# Nanobody variants against a bacterial prolyl isomerase

The target was a peptidyl-prolyl cis-trans isomerase from Gammaproteobacteria, an enzyme type that assists protein folding.

Target sequence: MIRFETSHGAFVVELFPKEAPITVENFQRYVDDGHFDGTIFHRIVPGFVIQGGGFTADFVNKRTRAPISNEAQNGLKNLRGTLSMARTSDINSATSQFFVNLADNAFLDHGPRDFGYAVFGRSPYGC

Starting nanobody: DVQLQASGGGSVQAGGSLRLSCVASQNISIYAPVGWYRQVPGSQRERVALIYGDRIKYAGSVEGRFTISRDNAKNSIYLQMNNLKPEDSAVYYCRAIVDHEYWGQGTQVTVSS

Co-folded model of the target and the binder:
């Protein structure tokens, strides 16, 4: 379990370092650097995802390290309550932004039409 | 991905007006922050105007002279610039934050005394 602060308060997650070692190491480094302090969930799509980890409340884009390789082929599914890395259309472009799945989003999983989005944790948020 | 196309820049005398337009390649949620920034050579981009939800913010140096608006039916963001001053000369960039931030290519505004 790991705790980090955002503008919306503390967020507690379980990480999956066995399945997503590159992604978890990257995320942990941003947490250790306090990168998520003052960040917001700048994109909220009810029934789909909430996305954050990149912008402050004043909409400043926080500086990031180099992007990481996409671990979406790790066998984890984008199920409700899981965390995955946000990225551009370049499959290897994830840096600090992540999203929380608000539903089972199977179309985000690794497959023949899309390389997918790397699940790296889950939120036991709420109960 | 969203593409933003900025236009409407040009040269005007001090006291004149210009209207900048920015057309998005797809619909952008009315709750996604959109804005205009400007940059003079050798300086960082500075925010000029922002819309997010029902809120509008302006830089102090342009308040009362510039008006930002959006027309969601046309996927467009506008900046009406009145009573232009030489210090308003810059390249103006539109910006939208959706999944990521997106920038227009810029449009030059030149105000001569």
């Amino acid at each position: 379990m790991i705790r980090f602060e955002t503008s919306h308060g503390a967020f507690v997650v379980e990480l999956f370092p066995k399945e997503a070692p590159i992604t978890v190491e990257n995320f942990q480094r941003y947490v250790d650097d306090g990168h998520f302090d003052g960040t917001i969930f700048h994109r909220i799509v009810p029934g789909f995802v909430i996305q954050g980890g990149g912008f402050t409340a004043d909409f400043v884009n926080k500086r990031t390290r180099a992007p990481i390789s996409n671990e979406a082929q790790n066998g984890l599914k984008n199920l409700r309550g899981t965390l995955s890395m946000a990225r551009t259309s370049d499959i290897n472009s994830a840096t600090s932004q992540f999203f929380v799945n608000l539903a089972d989003n199977a179309f985000l999983d690794h497959g023949p039409r899309d390389f997918g989005y790397a699940v790296f944790g889950r939120s036991p948020y709420g109960c | 991905d969203v593409q933003l196309q900025a236009s409407g820049g040009g040269s005007v005398q001090a006291g004149g007006s210009l209207r900048l337009s920015c057309v998005a390649s797809q619909n952008i949620s009315i709750y996604a922050p959109v804005g205009w920034y400007r940059q003079v050579p050798g300086s960082q981009r500075e925010r000029v105007a922002l819309i997010y939800g029902d809120r509008i913010k302006y830089a102090g140096s342009v308040e009362g002279r510039f008006t930002i608006s959006r027309d969601n039916a046309k996927n467009s963001i506008y900046l009406q610039m009145n009573n232009l001053k030489p210090e308003d000369s810059a390249v103006y960039y539109c910006r939208a934050i959706v999944d990521h931030e997106y920038w227009g290519q810029g449009t030059q505004v030149t105000v001569s005394s």

The target site comprised strand residues His42, Arg43 and Gln51, loop residues Phe55, Asp58, Phe59 and Asn61, and a loop stretch from Ala86 to Ser89, with Gln97 nearby. Numbering is sequential along each chain, not an antibody scheme. All structures and binding changes here were computed, not observed.

Initially, the binder's Pro33, Leu50, Tyr52 and Ile97 surrounded target Phe59, framework Arg47 formed a salt bridge with target Asp58, and CDR3 reached across the rest of the site. Mutations always refer to the binder.

## 1. Y52L+R95F+D99G

Y52L+R95F+D99G underperformed the starting design in silico by a wide margin and was dropped. No reliable binding pose emerged. In the parent, CDR2 Tyr52 lay against target Phe59, CDR3 Arg95 hydrogen-bonded to that residue's backbone, and the backbone of CDR3 Asp99 bonded to target His42 and Gln51. Phenylalanine cannot replace arginine's hydrogen bond, and glycine may have loosened the loop.

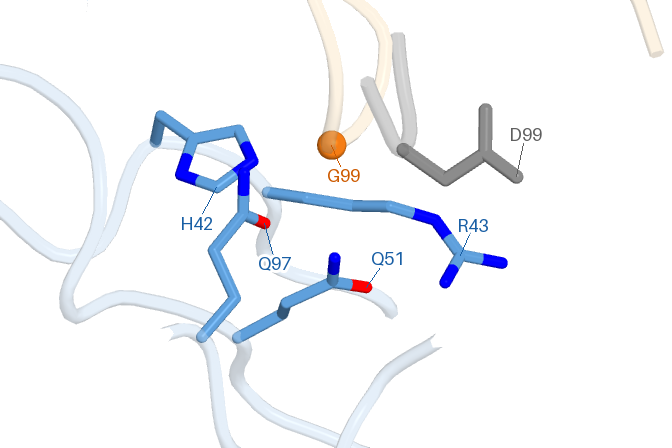
D99G overlaid on the earlier design's pose near target His42, Arg43 and Gln51, with the old side chain gray, the new orange and target residues blue. In every panel, a dashed line is a polar contact in that particular model; only those that persist from model to model count as bonds in the text.

## 2. Y31N+H100L

Y31N+H100L was predicted to improve binding and became the running best. CDR1 position 31 made no lasting target contact with either residue. In CDR3, Leu100 kept histidine's packing against target Thr88 but gave up its contacts with Arg87, including a hydrogen bond to the backbone. Binder Asp1 gained a hydrogen bond to target Ser89. The polar interaction at 100 therefore seemed dispensable, though the source of the gain was unclear.

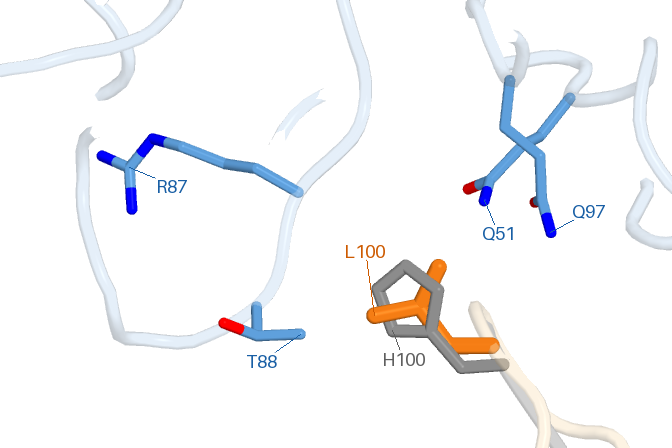
H100L beside target Gln51, Arg87, Thr88 and Gln97.

## 3. I30G+P33A+L100H

I30G+P33A+L100H came out behind the running best in the prediction and was not kept. His100 recovered its contacts with target Arg87, while binder Asp1 lost its bond to target Ser89. In CDR1, Ala33 touched target Phe59 as proline had, and position 30 stayed off the interface. This fitted a preference for leucine over histidine at 100, although the CDR1 changes could also have contributed.

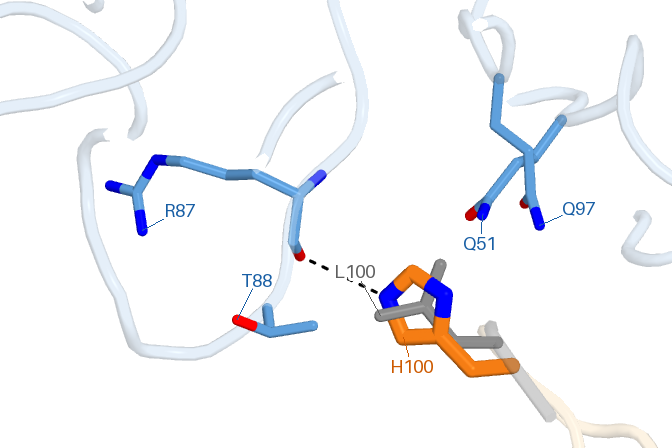
L100H beside target Gln51, Arg87, Thr88 and Gln97.

## 4. R95G+I97T+D99N

For R95G+I97T+D99N, the predicted effect was strongly negative, and the variant was discarded. Its placement on the target was uncertain. Glycine removed the Arg95 side chain that had bonded to the target backbone, and asparagine neutralized Asp99 beside target Arg43. Binder Ile97 had nestled against target His42, Phe55 and Phe59, an aromatic patch probably less suited to a smaller, polar threonine.

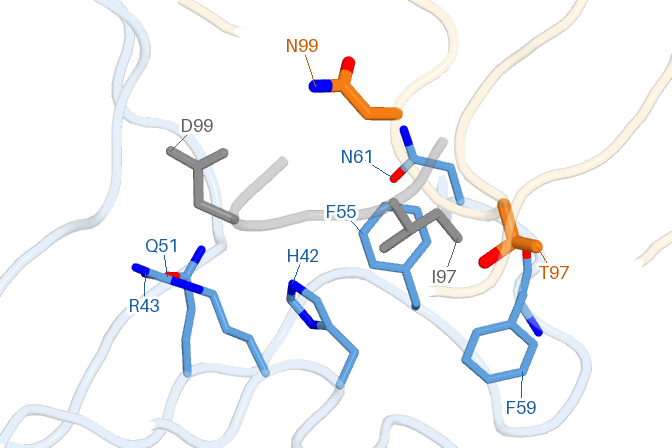
I97T and D99N overlaid on the earlier design's pose, with target His42, Arg43, Phe55 and Phe59.

## 5. A32V+V98S+L100F

A32V+V98S+L100F outperformed the running best in silico and replaced it. Where leucine had reached only target Thr88, Phe100 also packed against Ala86, Arg87 and Gln97. A broad, nonpolar ring plausibly filled this recess better, though its contribution was not isolated. CDR1 Val32 made no persistent contact, and CDR3 Ser98, like valine, only grazed target His42 and Arg43. Binder Leu50 regained contact with target Phe59, while binder Ile97 lost target His42.

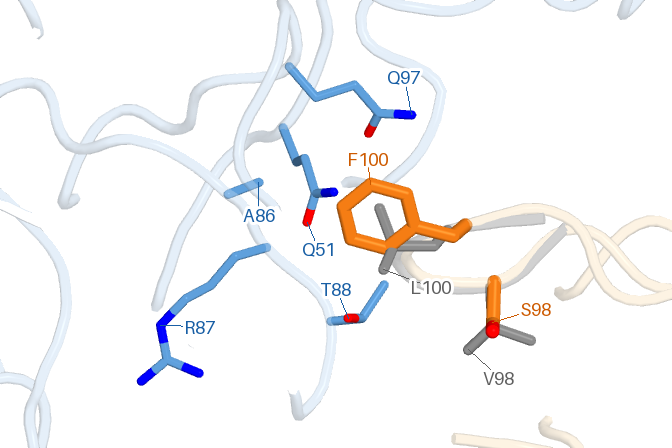
L100F and V98S with target Ala86, Arg87, Thr88 and Gln97.

## 6. K57Y+D99T+F100N

K57Y+D99T+F100N was predicted to impair binding severely and was set aside. No dependable pose was found. CDR2 Lys57 had only brushed target Asp58, so the CDR3 changes were likelier causes. Threonine put an uncharged, branched residue where the binder backbone met target His42 and Gln51, and asparagine offered little to replace the packing of the Phe100 ring.

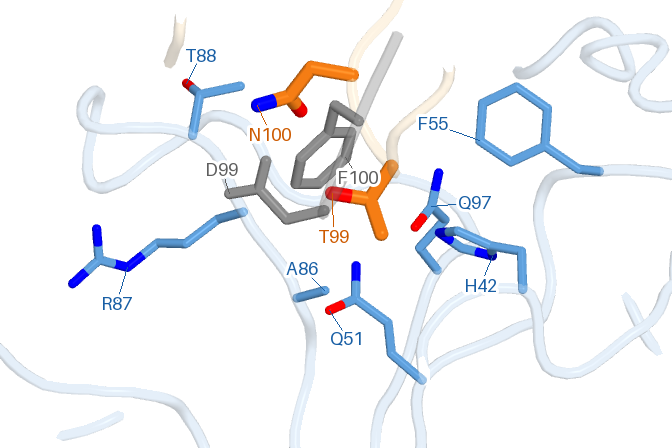
D99T and F100N overlaid on the earlier design's pose, with target His42, Gln51, Arg87 and Thr88.

## 7. I28L+N31M

I28L+N31M left predicted binding essentially unchanged, so the running best stood. Neither CDR1 position held a contact with the target before or after, which probably explained the tolerance.

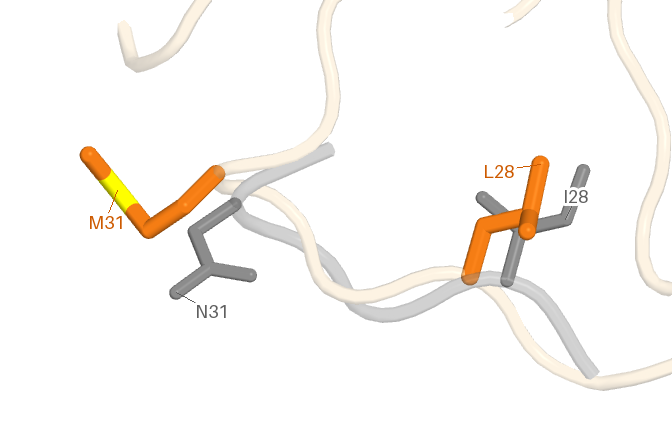
I28L and N31M, with no target residue close enough to be drawn.

## 8. L50R+I97F+F100Y

L50R+I97F+F100Y fell far behind in the prediction and was rejected. The complex could not be modelled reliably. Arginine put a charge where Leu50 had lain against target Phe59. Phenylalanine added bulk where Ile97 had fitted against target Phe55 and Phe59, and Tyr100 added a hydroxyl to a ring that had been well packed. Crowding or burial of polar groups could have been responsible.

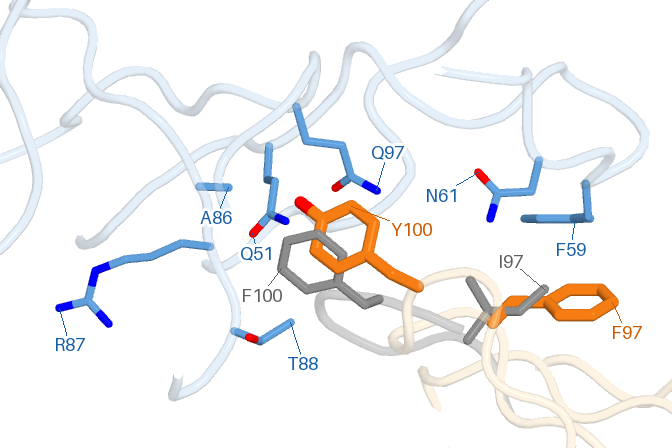
F100Y and I97F overlaid on the earlier design's pose, with target Phe59, Ala86, Arg87 and Thr88.

## 9. L50I+I97V+S98G

The predicted effect of L50I+I97V+S98G was negative, and it was not carried forward. Ile50 only skimmed target Phe59, where leucine had packed, and the shorter Val97 kept target Phe55 but lost Phe59. Gly98 remained as marginal a contact as serine. Even conservative swaps appeared able to thin the hydrophobic cover around target Phe59.

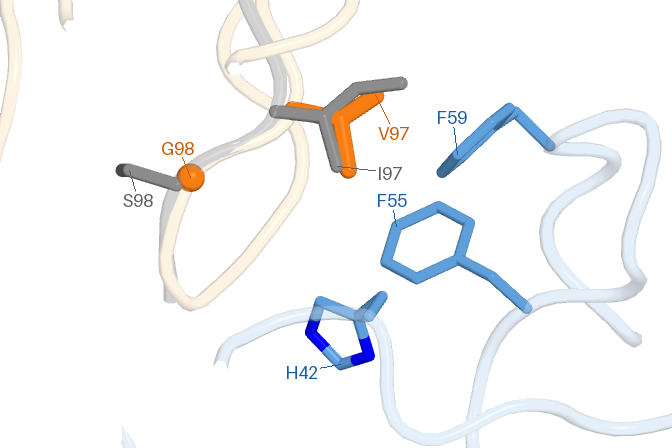
I97V and S98G with target His42, Phe55 and Phe59.

## 10. L50G+Y52W+D99E

L50G+Y52W+D99E underperformed badly in silico, leaving the running best in place. Gly50 lost leucine's contact with target Phe59, while Trp52 lay against that ring as tyrosine had. Glu99 kept the backbone bonds to target His42 and Gln51 and the packing on Arg43. The missing leucine was the visible loss, but the larger side chains may also have fitted less well.

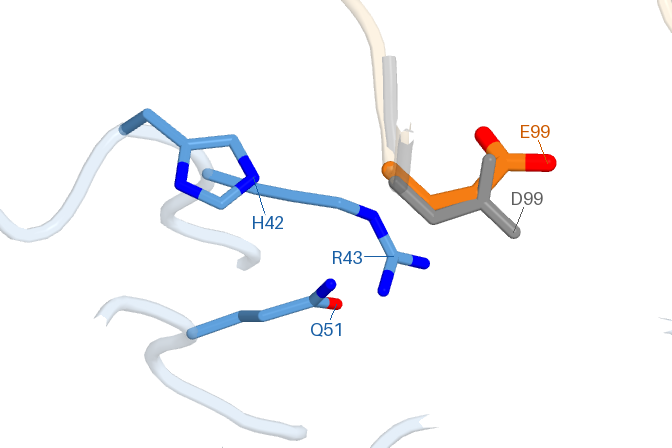
D99E with target His42, Arg43 and Gln51.

## 11. P33N+I97V

P33N+I97V was predicted to impair binding greatly and was dropped. Asn33 still touched target Phe59, and this time Val97 reached both target Phe55 and Phe59, but binder Leu50 lost its contact. These modest shifts did not explain so large a decline. A polar amide against the target's nonpolar ring may have been costly.

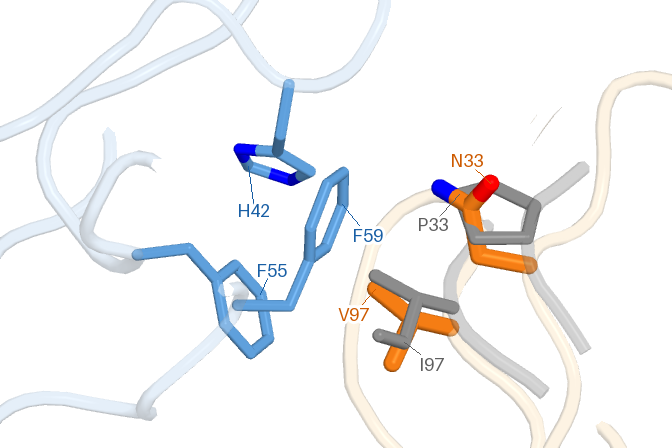
I97V and P33N with target His42, Phe55 and Phe59.

## 12. N31M+P33A

N31M+P33A came out ahead in the prediction and became the running best. Met31 stayed off the interface, and Ala33 retained contact with target Phe59. The neighboring binder Val32 now packed against target His42, Arg43 and Phe59. Since N31M had appeared in the neutral variant 7, the likelier explanation was that removing proline let CDR1 settle closer. P33A had also appeared in the losing variant 3, but with different partner mutations and without Val32.

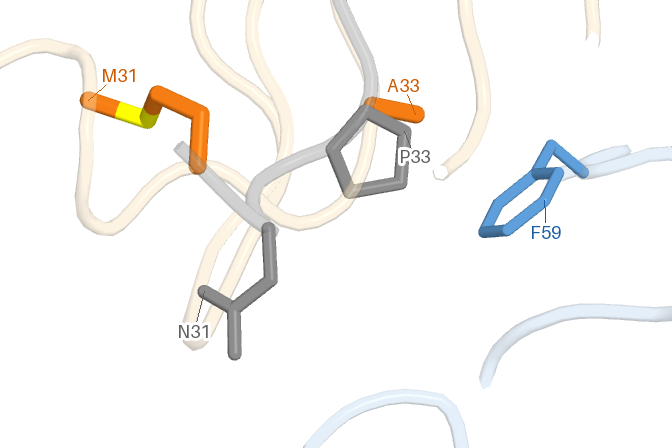
P33A and N31M with target Phe59.

## 13. Y52H+F100P

Y52H+F100P underperformed heavily in silico and was discarded. It gave no trustworthy pose. Histidine offered target Phe59 a smaller, more polar ring than Tyr52. Proline removed the aromatic side chain packed against target Ala86, Arg87, Thr88 and Gln97, and may have distorted the backbone next to binder Asp99.

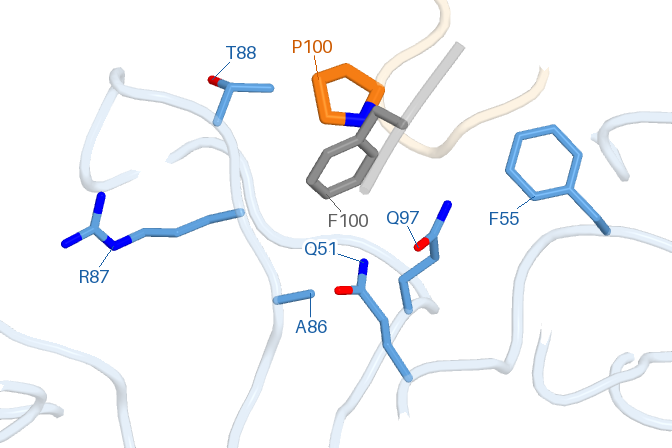
F100P overlaid on the earlier design's pose, with target Ala86, Arg87, Thr88 and Gln97.

## 14. I97Q+S98G+F100W

With I97Q+S98G+F100W, the predicted effect was sharply negative, and the running best was retained. The binding mode was unresolved. Glutamine made binder position 97 polar beside target Phe55 and Phe59, and tryptophan may have been too large for the Phe100 recess. In the running best, Ser98 made a backbone hydrogen bond to target His42, which a more flexible glycine might have held less well.

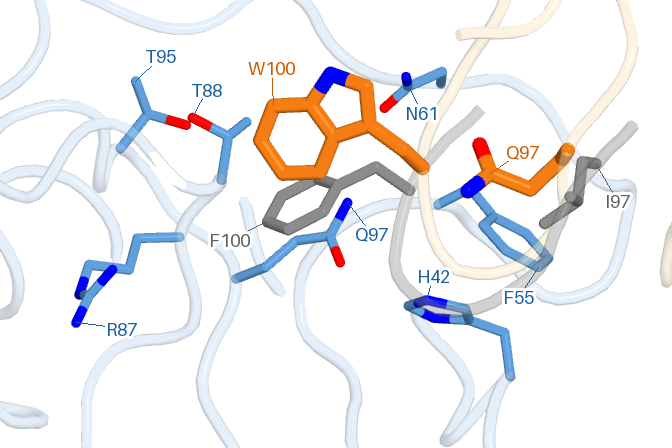
F100W and I97Q with target Phe55, Arg87, Thr88 and Gln97.

## 15. F100I+E101S

F100I+E101S finished well behind in the prediction and was not adopted. No convincing complex formed in the model. Isoleucine kept position 100 hydrophobic but lacked the flat ring. CDR3 Glu101 had packed against target Phe55 and Asn61 and hydrogen-bonded to the latter, a reach that serine probably could not match.

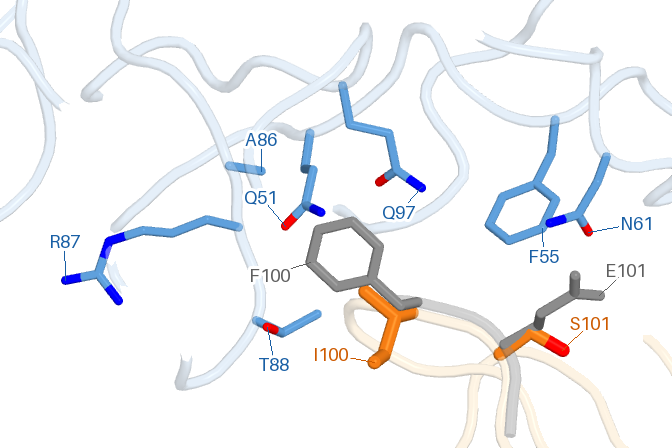
F100I and E101S overlaid on the earlier design's pose, with target Phe55, Asn61, Arg87 and Thr88.

## 16. A33P+D99N

A33P+D99N was predicted to impair binding and was not kept. Pro33 still touched target Phe59, but binder Val32 lost its packing on target His42, Arg43 and Phe59, supporting the idea that proline held CDR1 away. Asn99 preserved aspartate's contacts, though without a negative charge beside target Arg43. A restored salt bridge from binder Arg47 to target Asp58 did not appear to compensate.

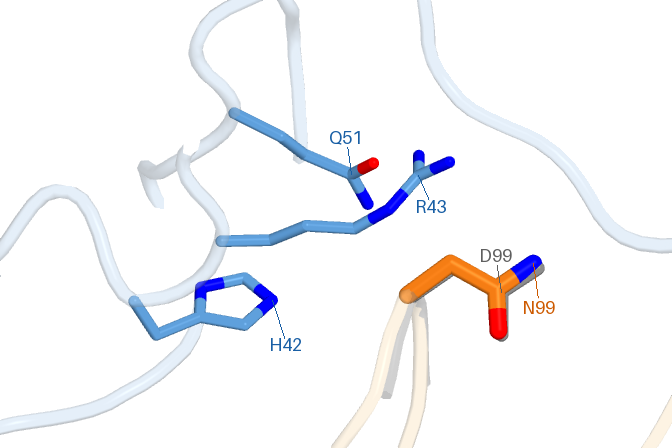
D99N with target His42, Arg43 and Gln51.

## What the predictions favor

Variant 12 was the overall best, far ahead of the start in predicted binding and with a confidently modelled interface. It carried Y31M+A32V+P33A+V98S+H100F.

Final nanobody: DVQLQASGGGSVQAGGSLRLSCVASQNISIMVAVGWYRQVPGSQRERVALIYGDRIKYAGSVEGRFTISRDNAKNSIYLQMNNLKPEDSAVYYCRAISDFEYWGQGTQVTVSS

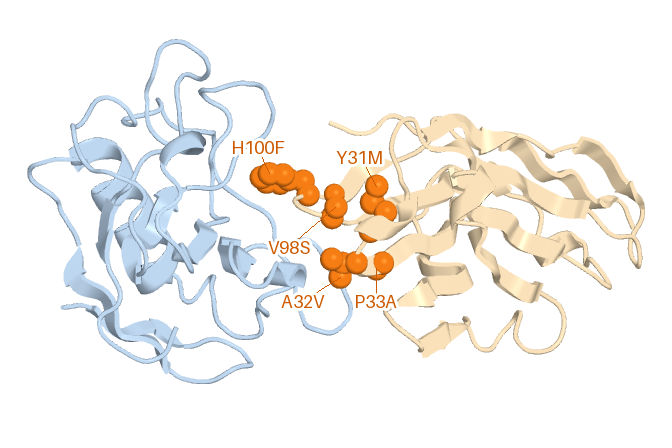
The final complex, with the target pale blue, the binder pale orange and side chains that differ from the start as orange spheres.

The predictions favored nonpolar packing around target Phe59, supplied by binder Val32, a small Ala33, aromatic Tyr52 and Ile97, which also covered target Phe55. Leu50 was retained, though its contact came and went. At binder position 100, phenylalanine best suited the recess formed by target Ala86, Arg87, Thr88 and Gln97.

The favored polar contacts ran from the backbone of binder Ser98 to target His42, and from that of Asp99 to His42 and Gln51. Binder Arg47 and Arg95 bonded to the target backbone at Asp58 and Phe59, respectively, while binder Glu101 reached target Asn61 and binder Asp1 reached target Ser89. Binder positions 28 and 31 appeared permissive.

The predictions argued against polar residues at binder positions 33, 50 and 97, resizing Ile97, restoring Pro33 beside Val32, and replacing Tyr52, Arg95, Asp99, Phe100 or Glu101. Every variant combined mutations, so these preferences remain inferences about individual positions.